# Fitting a nanobody to a DUF1476 protein

The surface this nanobody covers is made of two helical stretches and their neighbouring loops, where acidic side chains lie among arginines and a small nonpolar patch. It belongs to the target, a DUF1476 domain-containing protein from Palleronia.

Target sequence: MHIFDDRERAFEHKWARDAEHRLRIRARRNRLLADWAVAEGDLTGNAAADRARALMKKDYEPGGEHAFFSAIAEETGRDTAEIRGKAEEFATQADSEVIV

Starting nanobody: QVQLQESGGGLVQPGGSLRLSCAASGSISSFYQMGWYRQAPGKQRELVAAILSDGSTYYADSVKGRFTISRDNAKNTVYLQMNSLKPEDTAVYYCTARGGYSRSRYWGQGTQVTVSS

The two are predicted to dock like this:
């Protein structure tokens, strides 16, 4: 009984850490993608940072990641297939940067 | 091939108003970014105002509250309404737009705005 309880708590802690890790990777990927998209435009400094944050908020809207990728596509004048490709590149980068 | 043509520049007294227009010609059905830059003598070209992909606007701090950017999609035209003009607004104003399949950036030839006496 006690040993099974300890194992269950250990699995629950690992699952929570893994979920948090995936969320951190997604957040970093989204920041990289938004910064890239804004850098192609005319804004600089604080205005560019504010614009990137506004784009990232799309991930919290209905449609989630699709809404975010669509907003990036519009910002850059690119199609969504190209944006998904960039997102995968940045996901790989984010995975290498985020420490478990 | 897209061409941008500015109009509405000229000489105006301090406190006056001007409205710049930039008409696009060619086959671009929509621009996803449009804006105005200016360059004063001896200074670097600076972004004055922009319309972003979602229709939101940006203004340089030096012109906030005095200038308004807008566009008429049916006419493929962008406007810069300039109110309460100051001598430091004297510059050549350039229209810019990004659009088309190649995501090309287009520039107008510029229109002189002079705010004096």
């Amino acid at each position: 009984m006690h040993i099974f309880d300890d194992r269950e708590r250990a699995f629950e802690h690992k699952w929570a850490r893994d979920a948090e890790h995936r969320l951190r990777i997604r957040a970093r990927r989204n920041r990289l993608l938004a910064d890239w998209a804004v850098a192609e435009g005319d804004l600089t400094g604080n205005a560019a940072a504010d614009r990137a944050r506004a784009l990232m908020k799309k991930d919290y809207e209905p449609g989630g990641e699709h809404a975010f990728f669509s907003a990036i596509a519009e910002e850059t004048g690119r199609d969504t297939a190209e944006i998904r490709g960039k997102a995968e590149e940045f996901a790989t980068q984010a995975d290498s940067e985020v420490i478990v | 091939q897209v061409q941008l043509q500015e109009s509405g520049g000229g000489l105006v007294q301090p406190g006056g108003s001007l409205r710049l227009s930039c008409a696009a010609s060619g086959s671009i059905s929509s621009f996803y970014q449009m804006g105005w830059y200016r360059q004063a003598p001896g200074k670097q070209r600076e972004l004055v105002a922009a319309i972003l992909s979602d229709g939101s606007t940006y203004y340089a701090d030096s012109v906030k509250g005095r200038f308004t950017i807008s566009r008429d999609n049916a006419k493929n035209t962008v406007y810069l309404q300039m109110n309460s003009l100051k001598p430091e607004d004297t510059a050549v104003y350039y229209c810019t737009a990004r659009g088309g399949y190649s995501r090309s950036r287009y520039w107008g030839q510029g229109t002189q705005v002079t705010v004096s006496s």

Every structure and every change in binding here is computed, not measured. Residues are numbered sequentially along each chain, without an antibody numbering scheme. Each design makes one or more swaps in the working design, the best binder so far, and is compared with it.

## CDR1 and CDR2 against the helices

Is p.Tyr32Asp + p.Ser53Gly + p.Tyr58His predicted to be a poorer binder than the starting nanobody?

Result: Yes, far poorer. In the starting binder, Tyr32 of CDR1 lies against target Thr76 and Gly77 and hydrogen-bonds to the Thr76 backbone. In CDR2, Ser53 hydrogen-bonds to target Arg51 and Glu75, while Tyr58 covers target Leu43 and Ala47. The variant cannot be placed reliably, and no single swap can be blamed.

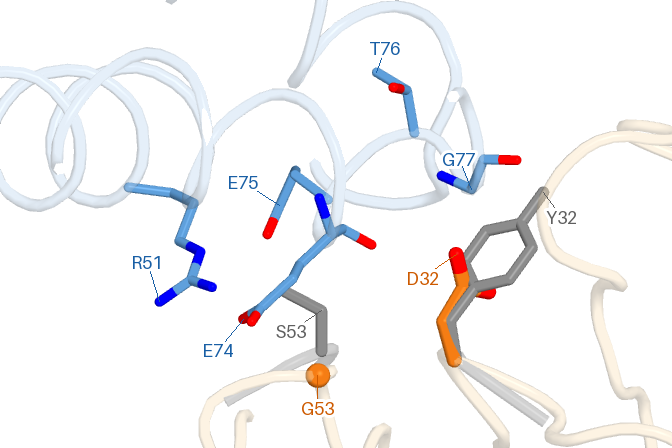
Swaps p.Tyr32Asp + p.Ser53Gly on the earlier pose near target Arg51, Glu75 and Thr76, with old side chains gray, new ones orange and target residues blue. Each close-up shows one of several predicted models, with close polar atoms joined by dashes; the text follows the consensus of the predictions, so the two can differ.

Should p.Leu52Arg bind worse than the working design?

Result: Yes, it should bind much worse. Binder Leu52 rests against target Leu43 and Arg51. An arginine would bring positive charge beside Arg51, so repulsion is plausible, though there is no dependable model of the new contacts.

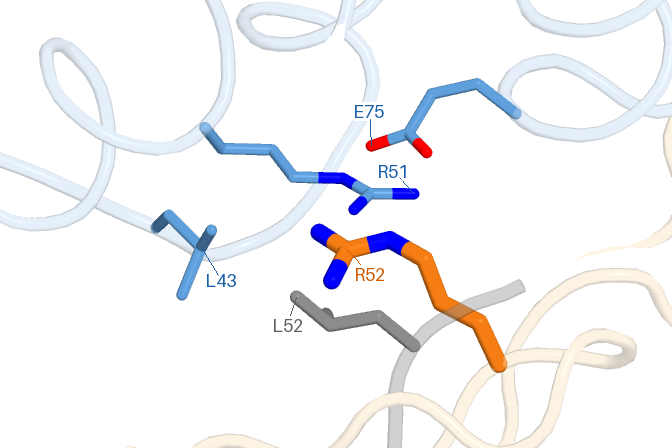
Swap p.Leu52Arg beside target Leu43, Arg51 and Glu75.

Would p.Tyr32Lys + p.Leu52Pro + p.Tyr58Trp tighten or loosen the predicted grip?

Result: Loosen it greatly. The binder trades its ring near target Thr76 for a flexible cation, takes a backbone-restricting proline into CDR2 and enlarges the ring over target Leu43. Any of these might hurt, and the bound arrangement is too uncertain to say which.

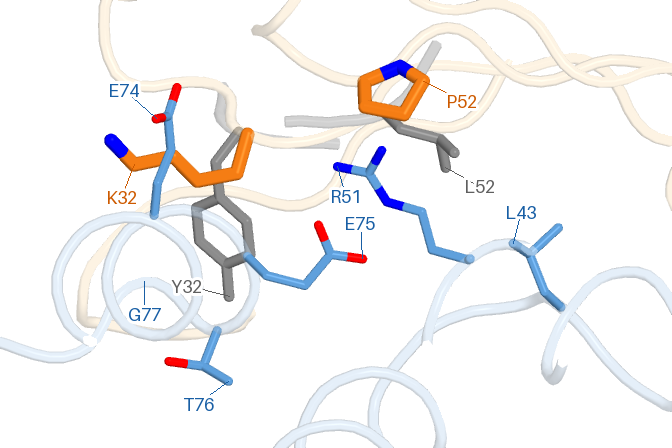
Swaps p.Tyr32Lys + p.Leu52Pro with target Leu43, Arg51 and Glu74 through Gly77.

## CDR3 and the contacts around the target's loops

Is p.Arg103Tyr expected to improve binding, or to be a liability?

Result: It is a large predicted liability. Arg103, in the binder's CDR3, leans on target Gly77 and Arg78. Removing a positive charge so close to another looks helpful on paper, yet the variant finds no convincing position. The contacts do not explain why.

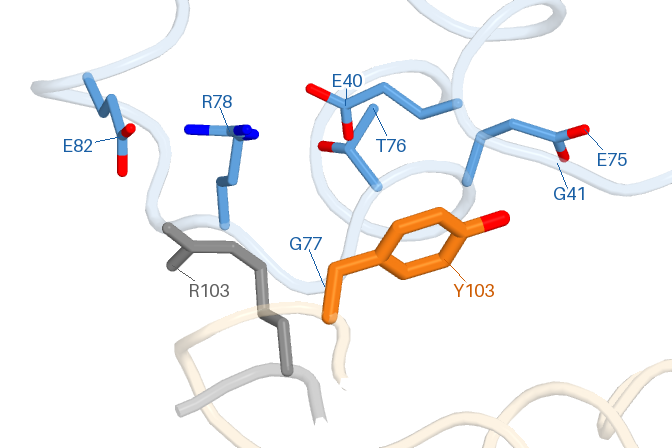
Swap p.Arg103Tyr overlaid on the earlier pose near target Gly77, Arg78 and Glu82.

Is p.Tyr32Arg + p.Tyr58Trp + p.Arg105Asn modelled as a poorer binder than the working design?

Result: Yes, by a wide margin. Arg105 in CDR3 forms a salt bridge with target Asp42, which neutral asparagine cannot reproduce. The binder's tyrosines by target Thr76 and Leu43 change too, so the bridge is only one suspect.

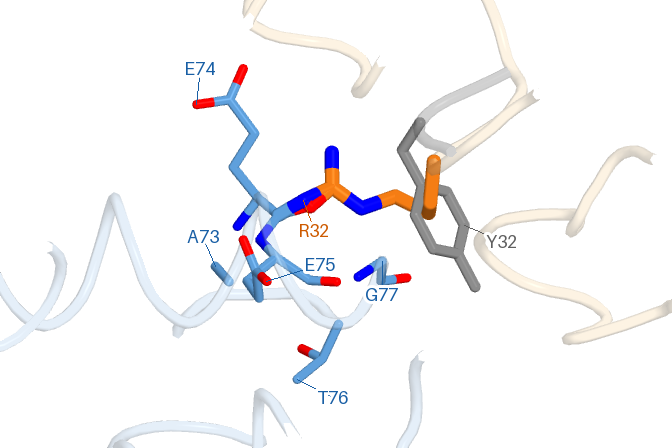
Swap p.Tyr32Arg beside target Ala73 through Gly77.

Should we expect p.Gln33Lys + p.Ser56Ala + p.Arg105Ile to bind worse?

Result: Yes, it should be far worse. Binder Gln33 hydrogen-bonds to the backbone of target Glu75, and binder Ser56 to target Arg51. Alanine lacks serine's hydroxyl, and isoleucine has no charge to offer target Asp42. With no trustworthy complex, these remain possible causes.

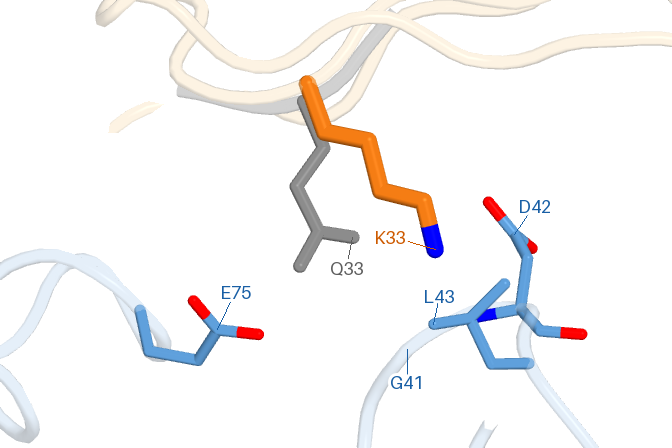
Swap p.Gln33Lys set on the earlier pose near target Asp42, Leu43 and Glu75.

Would p.Leu52Gly + p.Asp54Thr + p.Arg103His strengthen or weaken the modelled hold?

Result: Weaken it severely. Target Arg51 normally has binder Leu52 against it and a salt bridge to binder Asp54. Glycine removes that bulk and threonine that charge, but their effects cannot be separated from the histidine in CDR3.

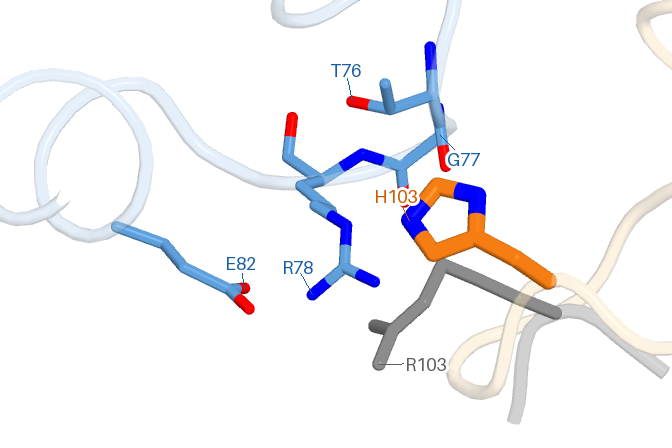
Swap p.Arg103His on the earlier pose beside target Thr76, Gly77 and Arg78.

Does p.Arg103Leu help predicted binding, or harm it?

Result: It does great harm in the prediction, leaving no reliable placement. Leucine offers nonpolar bulk where the binder meets target Gly77 and Arg78, but like tyrosine it seems a poor substitute for a long, flexible, charged side chain.

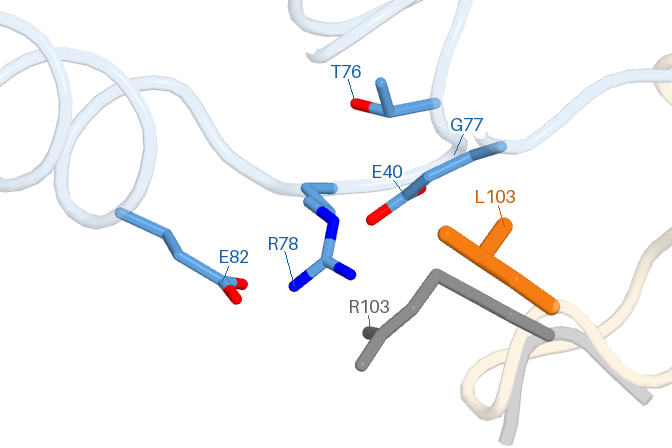
Swap p.Arg103Leu laid over the earlier pose near target Glu40, Gly77 and Arg78.

Is p.Tyr32Thr + p.Ser53Asp + p.Tyr58Asp computed to be a poorer binder?

Result: Yes, much poorer. Judging from the old contacts, binder Asp53 would face acidic target Glu74 and Glu75, and binder Asp58 would put charge against nonpolar target Leu43 and Ala47. Both look unfavorable, as does losing the CDR1 ring, but none is tested alone.

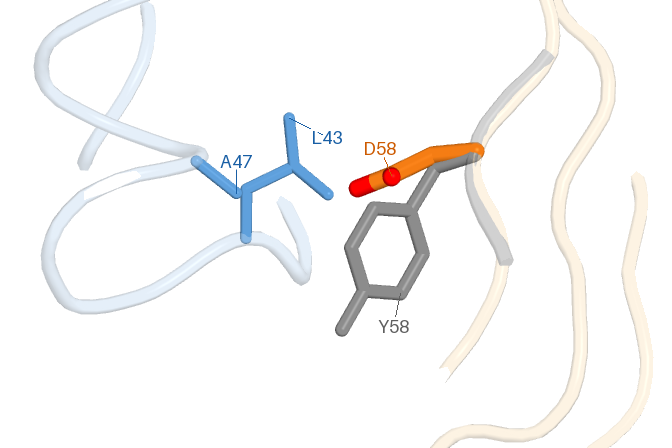
Swap p.Tyr58Asp on the earlier pose next to target Leu43 and Ala47.

Should the p.Arg98Thr variant bind less well than the working design?

Result: Yes, it should bind far less well. Arg98 in CDR3 hydrogen-bonds to the backbone of target Glu40. Threonine is probably too short to reach, although the variant's own contacts are unresolved.

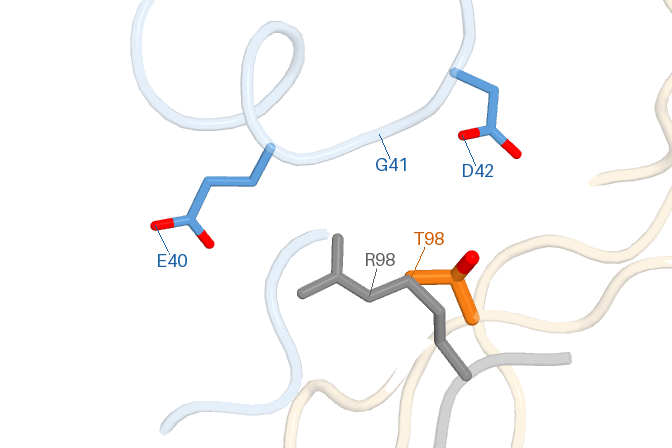
Swap p.Arg98Thr with target Glu40, Gly41 and Asp42.

Would p.Arg105Lys tighten or loosen the computed grip?

Result: Tighten it, and this becomes the working design. Lysine keeps the salt bridge to target Asp42. Binder Arg98 now also pairs with Asp42 and settles against target Gly41, perhaps because lysine's smaller charged tip leaves it room. The gain comes even though binder Leu52 leaves target Leu43 and binder Ser53 loses its hydrogen bond to target Arg51.

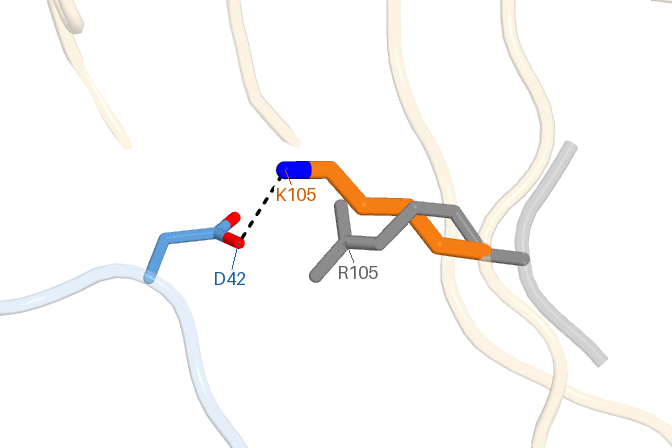
Swap p.Arg105Lys beside target Asp42.

With Lys105 in place, is p.Arg103Ile a predicted improvement or a liability?

Result: A serious liability, with no credible bound model. Isoleucine follows tyrosine and leucine in faring poorly at the binder position facing target Gly77 and Arg78. Arginine's reach or its charge may matter more than the repulsion from its neighbour.

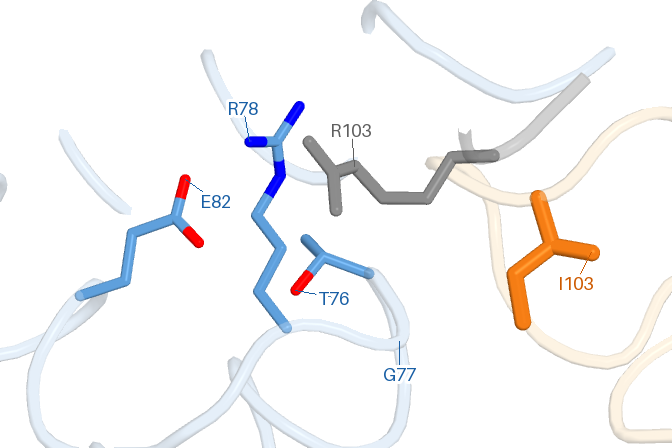
Swap p.Arg103Ile near target Gly77, Arg78 and Glu82.

Is p.Arg98Ile predicted to bind more poorly than the working design?

Result: Yes, more poorly. Isoleucine still touches target Gly41 but gives up the hydrogen bond to Glu40 and the salt bridge to Asp42. Binder Gln33 also moves its hydrogen bond from the backbone of target Glu75 to that of Asp42. Nonpolar contact apparently cannot replace arginine's polar interactions.

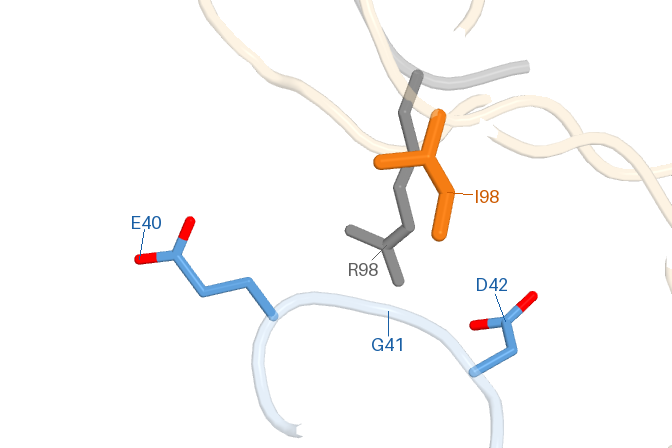
Swap p.Arg98Ile alongside target Glu40, Gly41 and Asp42.

## Across the site, from Glu75 to Asp42 and Arg51

Should p.Tyr32Phe bind worse than the working design?

Result: Yes, it should bind worse. At this stage binder Tyr32 lies against target Glu75, Thr76 and Gly77 without a hydrogen bond, and phenylalanine does the same. Those contacts leave the drop unexplained. The effect may be indirect, since binder Gln33 loses its bond to the Glu75 backbone and touches target Asp42 instead.

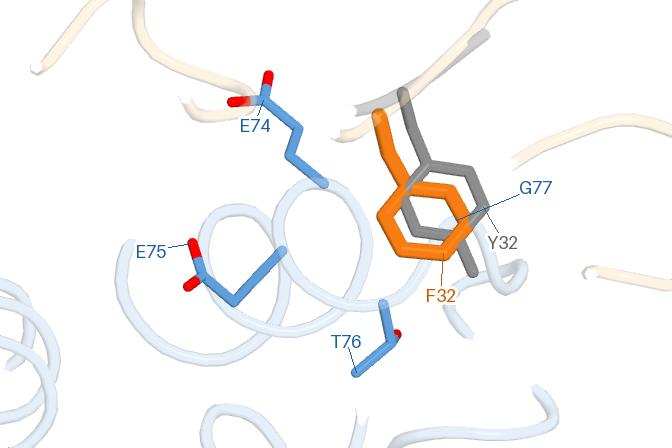
Swap p.Tyr32Phe against target Glu74 through Gly77.

Would p.Gln33Lys + p.Arg98Gln + p.Arg103Glu firm up or slacken the predicted hold?

Result: Slacken it sharply. Glutamine cannot keep the salt bridge from binder position 98 to target Asp42, and glutamate reverses the charge near target Arg78. A less positive CDR3 may suit this acid-rich surface badly, but CDR1 changes too, and the new contacts are unknown.

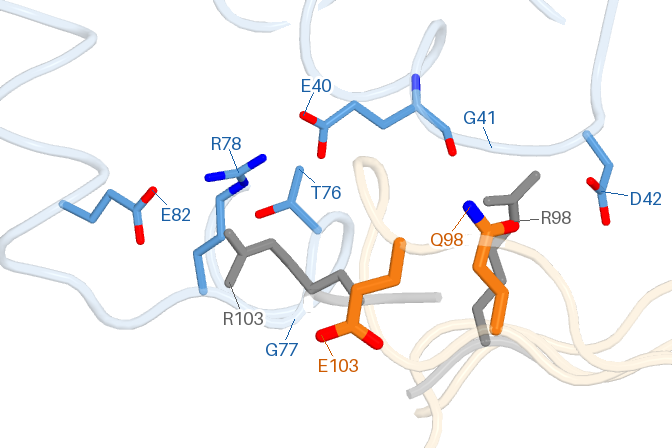
Swaps p.Arg103Glu + p.Arg98Gln on the earlier pose near target Glu40, Asp42 and Arg78.

Does p.Arg98Leu improve modelled binding, or is it a liability?

Result: It is a predicted liability. Like isoleucine, leucine stays against target Gly41 while losing the polar links to Glu40 and Asp42. Binder Gln33 leaves target Glu75 for Gly41 and Asp42, which seemingly does not make up the loss.

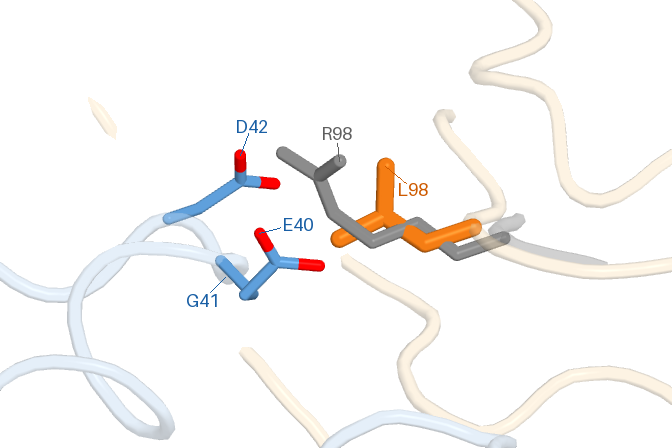
Swap p.Arg98Leu next to target Glu40, Gly41 and Asp42.

Is p.Leu52Phe + p.Asp54Glu + p.Ser56Trp expected to be a poorer binder than the working design?

Result: No, it is predicted to be a better one, and all three swaps join Lys105 in the working design. Binder Phe52 still rests on target Arg51, and binder Glu54 keeps the salt bridge to it. Trp56 exchanges serine's hydrogen bond for broad contact with target Leu43, Asp50 and Arg51. Aromatic rings suit arginine's flat, charged end, which may help, though no swap can be credited alone.

The binder also shifts. Its Tyr32 leaves target Thr76 and Gly77, meets Glu74 and hydrogen-bonds to Arg51 and Glu75, while its Gln33 releases the Glu75 backbone.

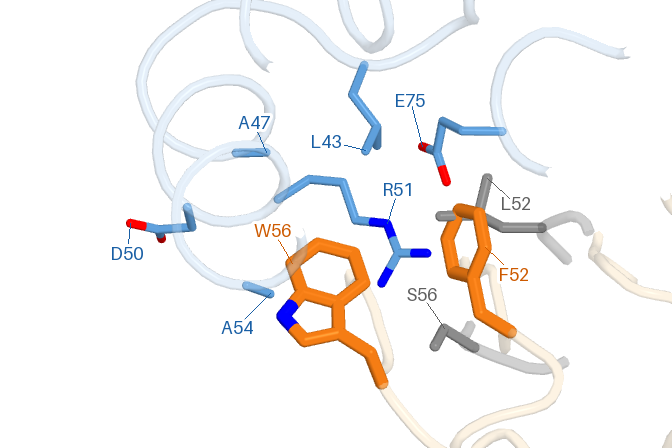
Swaps p.Ser56Trp + p.Leu52Phe with target Leu43, Asp50 and Arg51.

Should p.Phe52Ile + p.Arg98Glu + p.Gly100Gln bind worse than this working design?

Result: Yes, it should bind much worse. After the shift, binder Arg98 hydrogen-bonds to the backbone of target Glu74 and Glu75, and binder Gly100 just grazes Glu74. Glutamate could be repelled there, glutamine could crowd the loop, and isoleucine removes a ring from beside target Arg51. The modelled complex is too uncertain to choose among these.

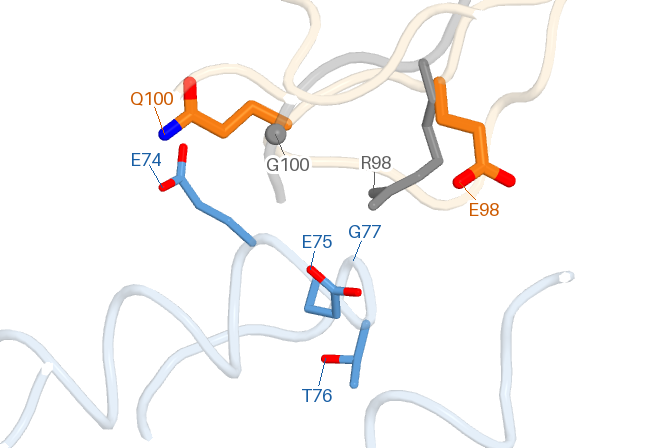
Swaps p.Arg98Glu + p.Gly100Gln on the earlier pose near target Glu74 through Gly77.

## The whole interface

The best design overall carries p.Leu52Phe + p.Asp54Glu + p.Ser56Trp + p.Arg105Lys. It is predicted to bind far better than the start, with moderate confidence in its modelled interface.

Final nanobody: QVQLQESGGGLVQPGGSLRLSCAASGSISSFYQMGWYRQAPGKQRELVAAIFSEGWTYYADSVKGRFTISRDNAKNTVYLQMNSLKPEDTAVYYCTARGGYSRSKYWGQGTQVTVSS

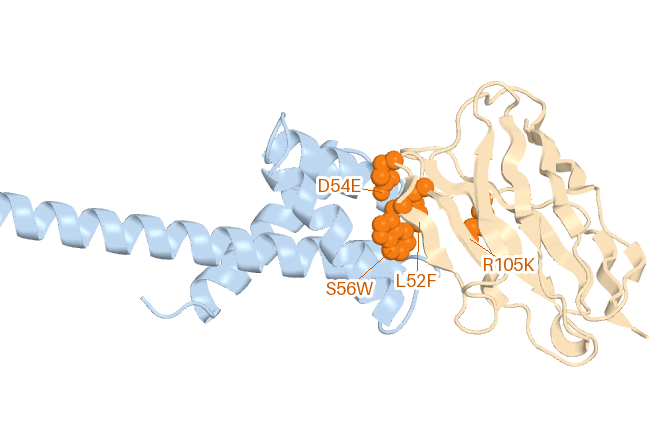
The final complex, with the target pale blue, the binder pale orange and side chains that differ from the start as orange spheres.

The predictions favor a CDR2 that surrounds target Arg51 with aromatic side chains at binder positions 52 and 56 and an acid at 54, a combination tested only as a set. Binder Tyr58 covers target Leu43 and Ala47, though it is never changed alone. At target Asp42, they favor lysine over arginine at binder position 105, with framework Tyr37 supplying a hydrogen bond.

Along target Ala73 through Arg78, where binder Tyr101 also rests, they favor keeping tyrosine at 32, hydroxyl included, and arginines at 98 and 103. They argue against arginine at 52, shorter uncharged side chains at 98, and aliphatic or aromatic replacements at 103, even though that arginine sits beside a like charge.